Researcher: The target is a plasmid stabilization protein from the Patescibacteria group, possibly one domain of it: MKFSFEPELFRKIQEINKKNPKLSKKIQKQLRLFSIDPKYPSLKAHKLKGGLSERWSIYIEENMRMIYYLNVDEAVFFDIGTHDEVYRRK

The starting binder is a nanobody: EVQLVESGGGLVQAGGSLRLSCAASGFIFDTDAMGWYRQAPGKQRVVVASILNKFMIYYPDSVKGRFTISRDNAKNTVYLQMNSLKPEDTAVYYCAKLLIPGLEPDHWGQGTQVTVSS

Co-folded model of the target and the binder:
Amino acid sequence: MKFSFEPELFRKIQEINKKNPKLSKKIQKQLRLFSIDPKYPSLKAHKLKGGLSERWSIYIEENMRMIYYLNVDEAVFFDIGTHDEVYRRK
Amino acid sequence: EVQLVESGGGLVQAGGSLRLSCAASGFIFDTDAMGWYRQAPGKQRVVVASILNKFMIYYPDSVKGRFTISRDNAKNTVYLQMNSLKPEDTAVYYCAKLLIPGLEPDHWGQGTQVTVSS
Repeated sequence: MKFSFEPELFRKIQEINKKNPKLSKKIQKQLRLFSIDPKYPSLKAHKLKGGLSERWSIYIEENMRMIYYLNVDEAVFFDIGTHDEVYRRK
Repeated sequence: EVQLVESGGGLVQAGGSLRLSCAASGFIFDTDAMGWYRQAPGKQRVVVASILNKFMIYYPDSVKGRFTISRDNAKNTVYLQMNSLKPEDTAVYYCAKLLIPGLEPDHWGQGTQVTVSS
């Protein structure tokens, strides 16, 4: 599955890599699995309810998710945070 | 299998310019980030540029303004344009394949020597 990032999330991922290398490695592991098969079980991928556009969530680690939307054949990740943080940002 | 072959290294005088190329094969080039890293004698390998697409490019603060990374997906090739070269840019330069620009590579080329004389 091809993917990219919205600019704000891309900047945030660079900050995470500097400040929290362990989380950065988990993000990279999960995105590697996503690129091979977005339905891989450890991703715990599921569609979010609500809104006018389709959005999906993948698991990064306990209490950390990444959110994407589909643009043609590309997944565009635009948010990362705890479960509560991500679902409050509608 | 993944293969990354660097070229374009050599000896150049300070203030000069050099363009490195990396031919990639053995994977779907368009979907992966590519990067350039360098290793000076006795030092760790460090990132100097990485790219996924024209909107997602990473440079460390130390090299912004002098180095430019680009890619040609039709040719499976990534480039590093190095301008205003200094003796401290002397290193082995490695092409790398990675998932996210600025983060850890998963494959490396064999390296190409760049030597900048004063």

Where do they meet?

Modeller: The site spans the target's N-terminal M1 and K2, a strand from F3 to F5, and helical residues from F10 to S35. The binder's CDR3 covers the hydrophobic middle, with CDR1 and CDR2 alongside. Numbering is sequential along each chain, not an antibody scheme. All structures and binding effects here are computed predictions, not experimental measurements.

Researcher: The first step is E104D in CDR3, where the glutamate only grazes the target's Q28. What happens?

Modeller: The variant is predicted to bind much more tightly and becomes the incumbent, the design that later substitutions build on. D104 forms a salt bridge with the target's K25, packs against Q28 and hydrogen-bonds to it, including through backbone. The charge is unchanged, so the shorter side chain probably places the carboxylate better.

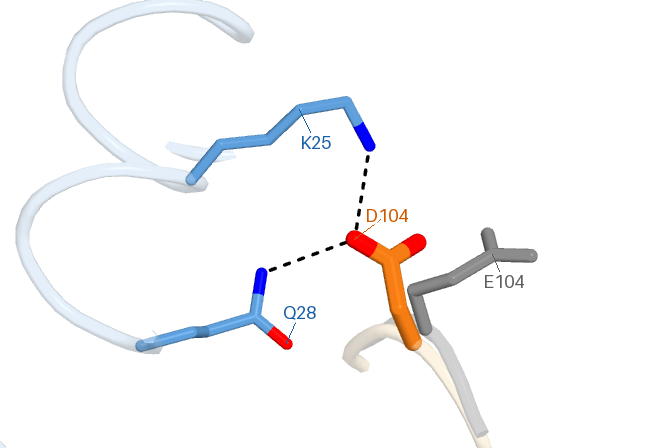
E104D, with the old side chain in gray, the new one in orange, and target residues K25 and Q28 in blue. Dashes in these pictures mark polar contacts in a single prediction; a bond that most other predictions lack is treated as absent in the text.

Researcher: What about Y58Q with G102L? Y58 in CDR2 rests against the target's Q14, and G102 in CDR3 brushes Q14 and N17.

Modeller: The modelled interface deteriorates sharply, and no reliable binding position emerges. Losing the aromatic ring or crowding the loop with leucine could be responsible, but the pair does not separate them.

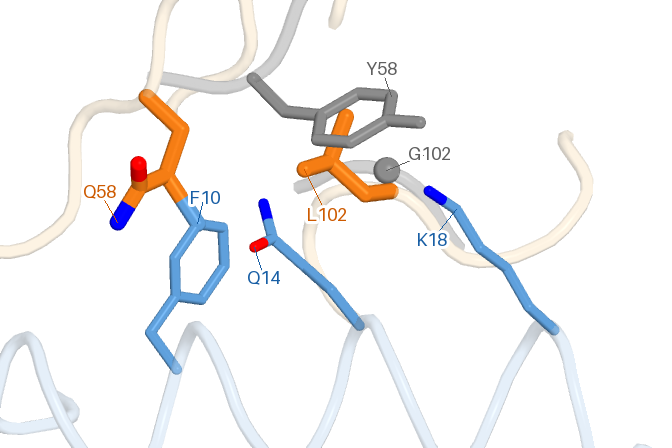
G102L and Y58Q, with target residues F10, Q14 and K18.

Researcher: Next is M56S with D104G. M56 in CDR2 lies against the target's S4, F5 and F10, while D104 holds K25 and Q28.

Modeller: This pair is predicted to bind far more weakly, with its placement uncertain, so the incumbent stays. Glycine cannot make aspartate's salt bridge, and serine offers less hydrophobic surface than methionine. This step alone cannot assign the loss to either.

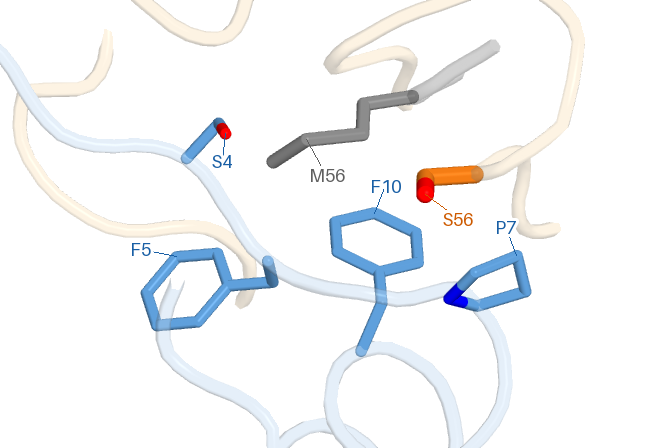
M56S, with target residues S4, F5, P7 and F10.

Researcher: In CDR1, T31 makes only glancing contact with the target's K2. What does T31W do?

Modeller: The modelled interface improves, and W31 joins D104 in the incumbent. The tryptophan packs against the target's M1 and K2, whose long side chains plausibly suit a broad ring. Elsewhere, the binder's L52 gains contact with the target's S4, and M56 with the target's P7, so some benefit may be indirect.

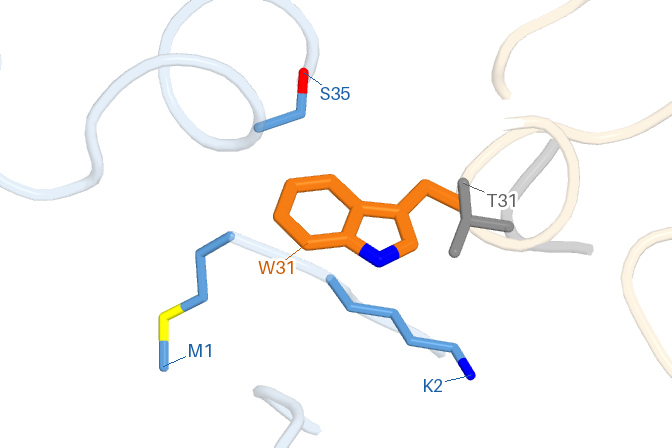
T31W, with target residues M1, K2 and S35.

Researcher: And D30N with D106S? D30 in CDR1 has a salt bridge to the target's K2, and D106 in CDR3 has one to its R32.

Modeller: The variant is predicted to bind more weakly and is set aside. N30 only skims K2, and S106 makes no lasting contact. These basic target residues appear to favor acidic partners, though the share of each bridge is unknown.

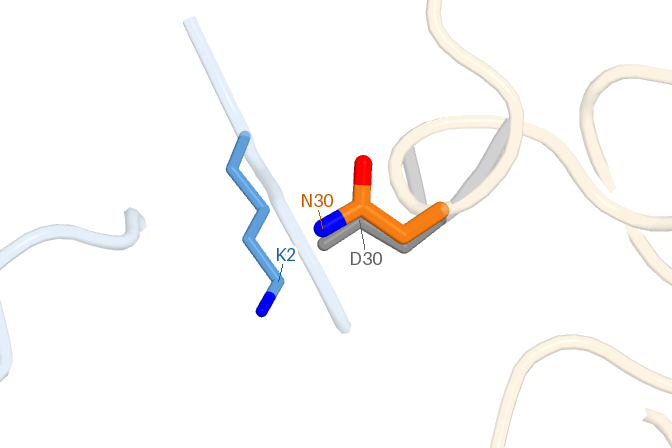
D30N, with target residue K2.

Researcher: L99 in CDR3 sits among the target's F3, Q28, L31 and R32. How does L99K fare?

Modeller: The modelled interface deteriorates severely, leaving no dependable arrangement to inspect. Lysine would bring a charge against hydrophobic F3 and L31, next to the already positive R32, which likely explains the loss.

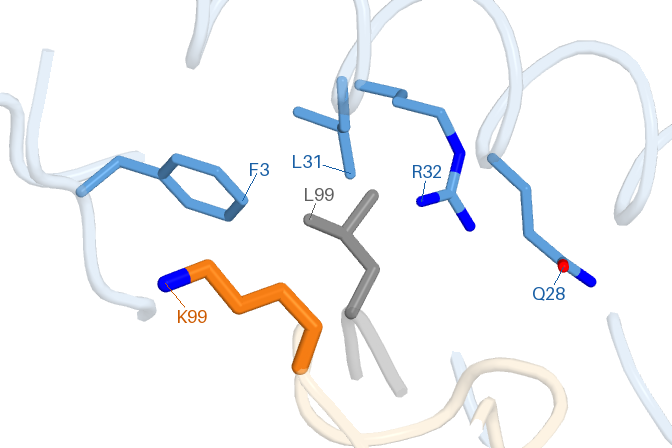
L99K, with target residues F3, Q28, L31 and R32.

Researcher: What about D104Q, replacing the aspartate that bonds with the target's K25 and Q28?

Modeller: It is predicted to bind more weakly than the incumbent. Q104 loses the salt bridge and hydrogen bonds, keeping only faint contact with Q28. Glutamine is neutral and as long as the original glutamate, so both charge and reach may count against it.

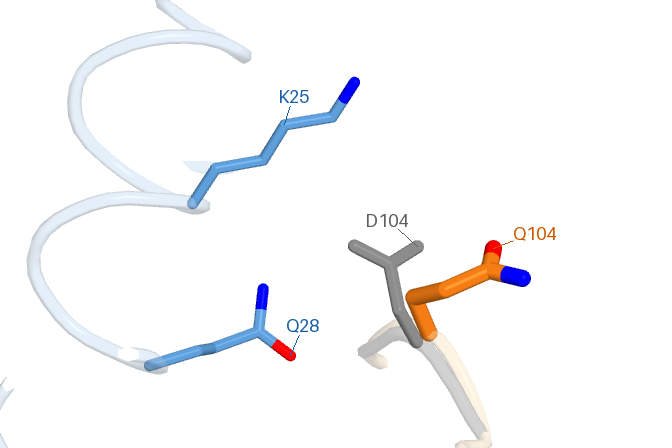
D104Q, with target residues K25 and Q28.

Researcher: W31F exchanges the ring lying on the target's M1 and K2 for another aromatic. What follows?

Modeller: A large deterioration of the modelled interface, so W31 stays. F31 still packs against K2 but loses M1. The smaller ring may not span both, although that hardly explains the size of the drop, since threonine also lacks the M1 contact.

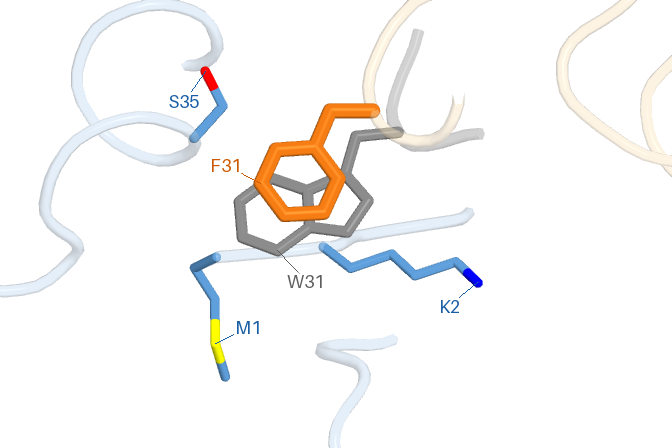
W31F, with target residues M1, K2 and S35.

Researcher: Then D104H, again changing the partner of the target's K25 and Q28?

Modeller: With histidine, the binder is predicted to bind more weakly, and aspartate is kept. H104 just brushes Q28. Its bulkier, mostly neutral ring presumably cannot reproduce the bonds of a compact carboxylate.

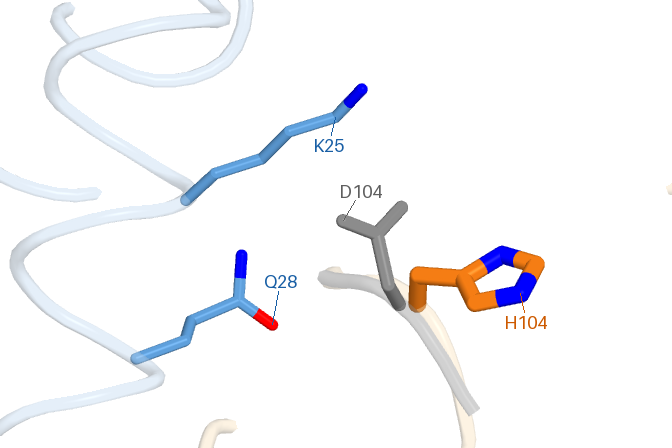
D104H, with target residues K25 and Q28.

Researcher: The binder's K97, in CDR3, lies near another positive charge, the target's R32. What does K97R do?

Modeller: Predicted binding is essentially unchanged, and the incumbent keeps lysine. R97 is also positive and close to R32, so any repulsion probably persists. This step does not show what removing the charge would do.

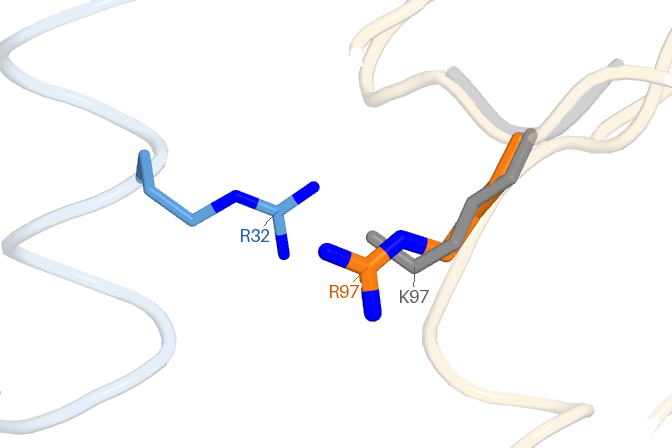
K97R, with target residue R32.

Researcher: Now Y58W with L103D. Y58 contacts the target's Q14, and L103 in CDR3 leans on its I13, N17 and Q28.

Modeller: Together they are predicted to bind much more weakly, and the complex has no well-defined geometry. A carboxylate beside hydrophobic I13 is a plausible cause, but the larger ring at binder position 58 might also fit poorly.

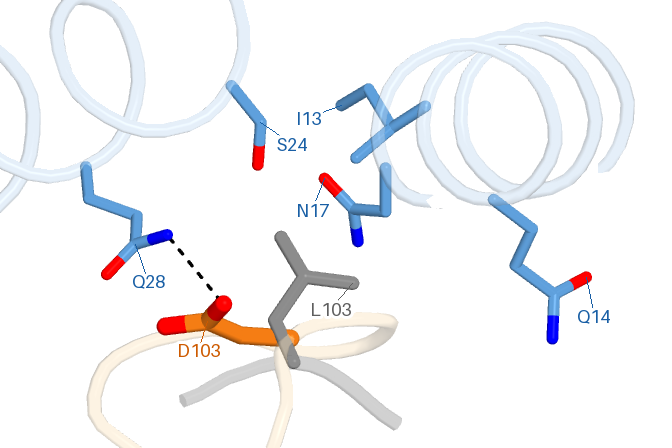
L103D, with target residues I13, Q14, N17, S24 and Q28.

Researcher: What of W31N with D104G? W31 covers the target's M1 and K2, and D104 engages its K25 and Q28.

Modeller: Here the modelled interface deteriorates greatly, and new contacts cannot be read with confidence. Both the broad ring and the short acid are gone. Single substitutions at each position suggest that both losses contribute.

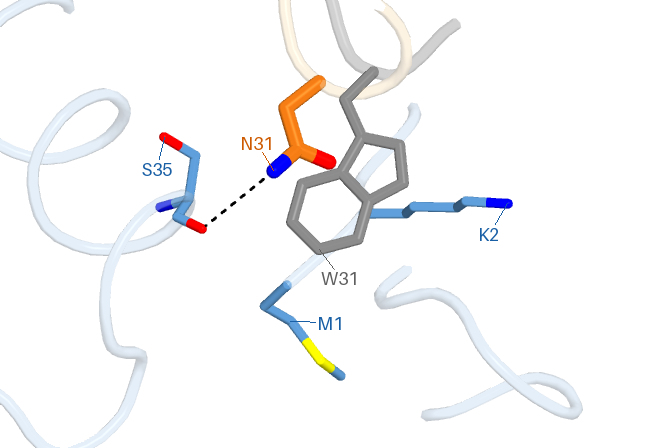
W31N, with target residues M1, K2 and S35.

Researcher: In CDR2 comes F55L with M56S. F55 has no persistent contact, while M56 lies against the target's F5, P7 and F10.

Modeller: The pair is predicted to bind more tightly, and both substitutions enter the incumbent. L55 lightly touches the target's F10, S56 packs against it, and the binder's L52 gains contact with the target's F5. Smaller side chains may let the loop settle differently, but the contacts do not clearly explain the gain, and neither substitution earns the credit alone. Since serine is accommodated here, D104G looks the likelier cause of the loss in the earlier M56S pair, though the backgrounds differ.

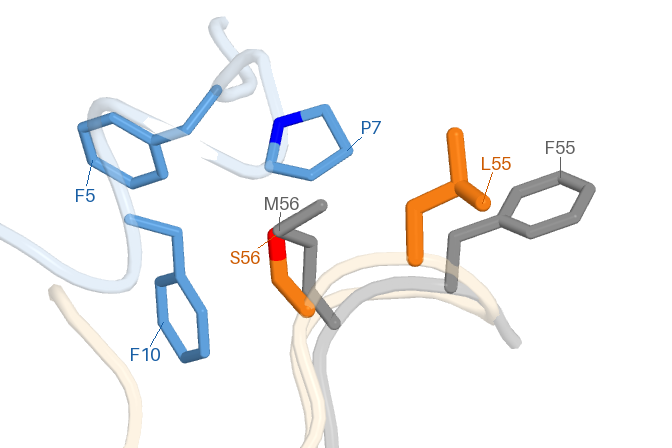
M56S and F55L, with target residues F5, P7 and F10.

Researcher: How about K97R with D104L? K97 is near the target's R32, and D104 still bonds with its K25 and Q28.

Modeller: The modelled interface deteriorates steeply, and neither is kept. R97 remains beside R32, while L104 merely grazes Q28. K97R alone makes little difference on the previous incumbent, which points to leucine, whose side chain can form neither a salt bridge nor hydrogen bonds.

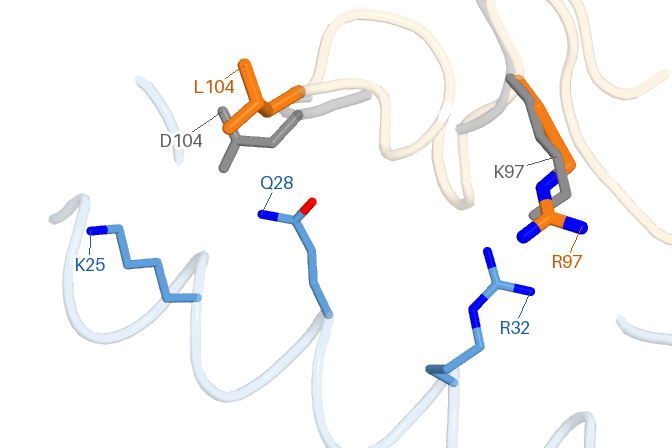
D104L and K97R, with target residues K25, Q28 and R32.

Researcher: Next, P101I with D104E. P101 in CDR3 rests on the target's F10 and has a backbone hydrogen bond to Q14, while D104 pairs with K25 and Q28.

Modeller: This variant is predicted to bind far more weakly, with no trustworthy placement. D104E reverses the large gain of the first step, so it probably contributes. Replacing proline may also loosen the loop, but that effect is not isolated.

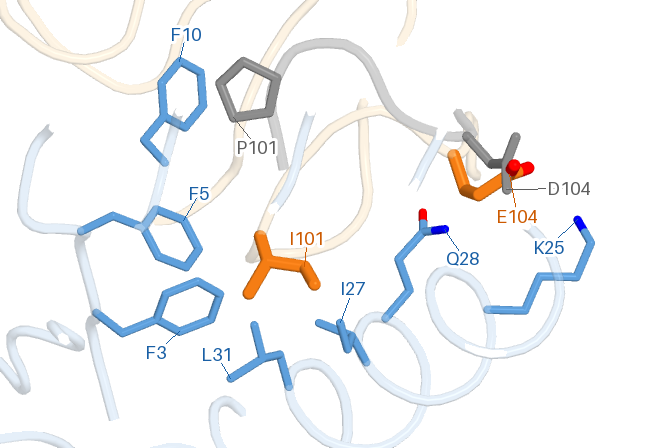
P101I and D104E laid onto the incumbent's pose, with target residues including F10, K25 and Q28.

Researcher: What does L99K do on the present incumbent, where leucine still contacts the target's F3, Q28, L31 and R32?

Modeller: Again the modelled interface deteriorates severely, and the binder's position is unresolved. The altered CDR2 apparently does not compensate for a positive charge in this largely hydrophobic spot.

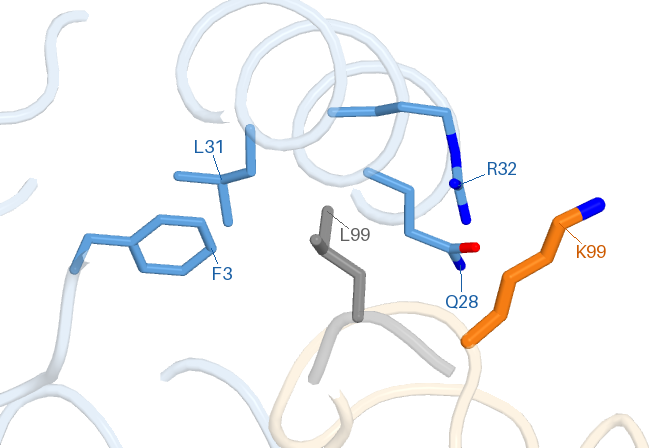
L99K, with target residues F3, Q28, L31 and R32.

Researcher: And P101F alone, replacing the proline that meets the target's F10 and Q14?

Modeller: It is predicted to bind much more weakly, with no convincing arrangement of the complex. Hydrophobicity alone seems insufficient here. Proline may shape the backbone for its hydrogen bond, or phenylalanine may simply be too large.

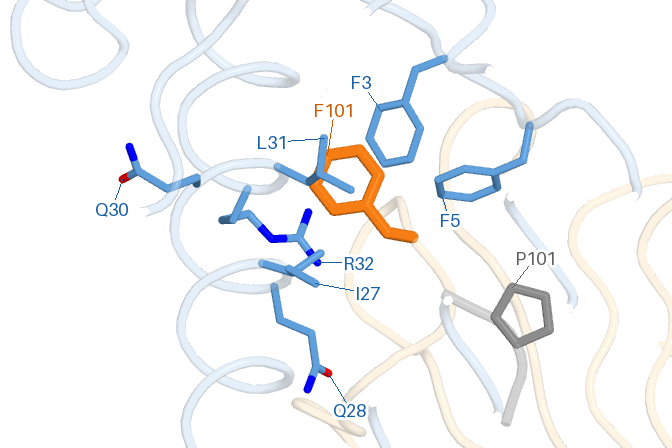
P101F laid onto the incumbent's pose, with target residues including F3, F5, Q28 and L31.

Researcher: Which design ranks best overall?

Modeller: The one carrying T31W, F55L, M56S and E104D, which has a confidently modelled interface and is predicted to bind far more tightly than the start: EVQLVESGGGLVQAGGSLRLSCAASGFIFDWDAMGWYRQAPGKQRVVVASILNKLSIYYPDSVKGRFTISRDNAKNTVYLQMNSLKPEDTAVYYCAKLLIPGLDPDHWGQGTQVTVSS

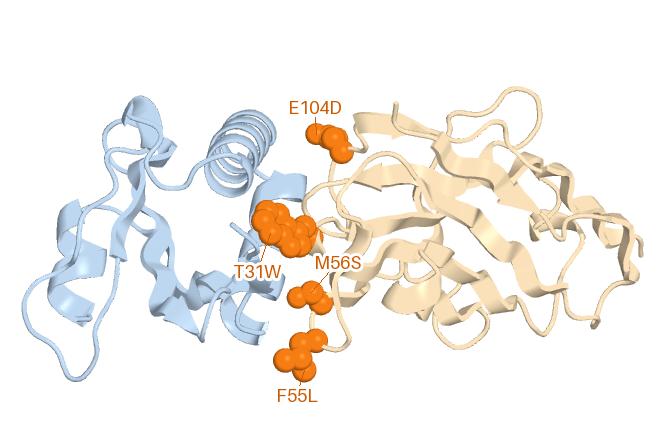
The final complex, with the target in pale blue, the binder in pale orange, and the side chains from T31W, F55L, M56S and E104D as orange spheres.

Researcher: So what does this target want from a binder?

Modeller: The predictions favor a hydrophobic CDR3 center. The binder's L99 and I100 cover the target's F3, F5 and L31, P101 meets its F10 and Q14, and L103 lies on its I13, N17 and Q28.

Around that center, they favor acids facing the target's basic residues. The clearest case is aspartate at binder position 104, opposite K25 and Q28, where even glutamate falls well short. The binder's D30 pairs with the target's K2, and its D32 and D106 with R32. Tryptophan is preferred at binder position 31, over the target's M1 and K2. In CDR2, the smaller L55 and S56 are favored as a pair near the target's F10, with L52 on the strand and Y58 against Q14.

The predictions argue against lysine at binder position 99, phenylalanine at 31 or 101, and longer or neutral residues at 104. Less directly, from paired substitutions, they also disfavor putting a charge at 103 or removing the acids at both 30 and 106.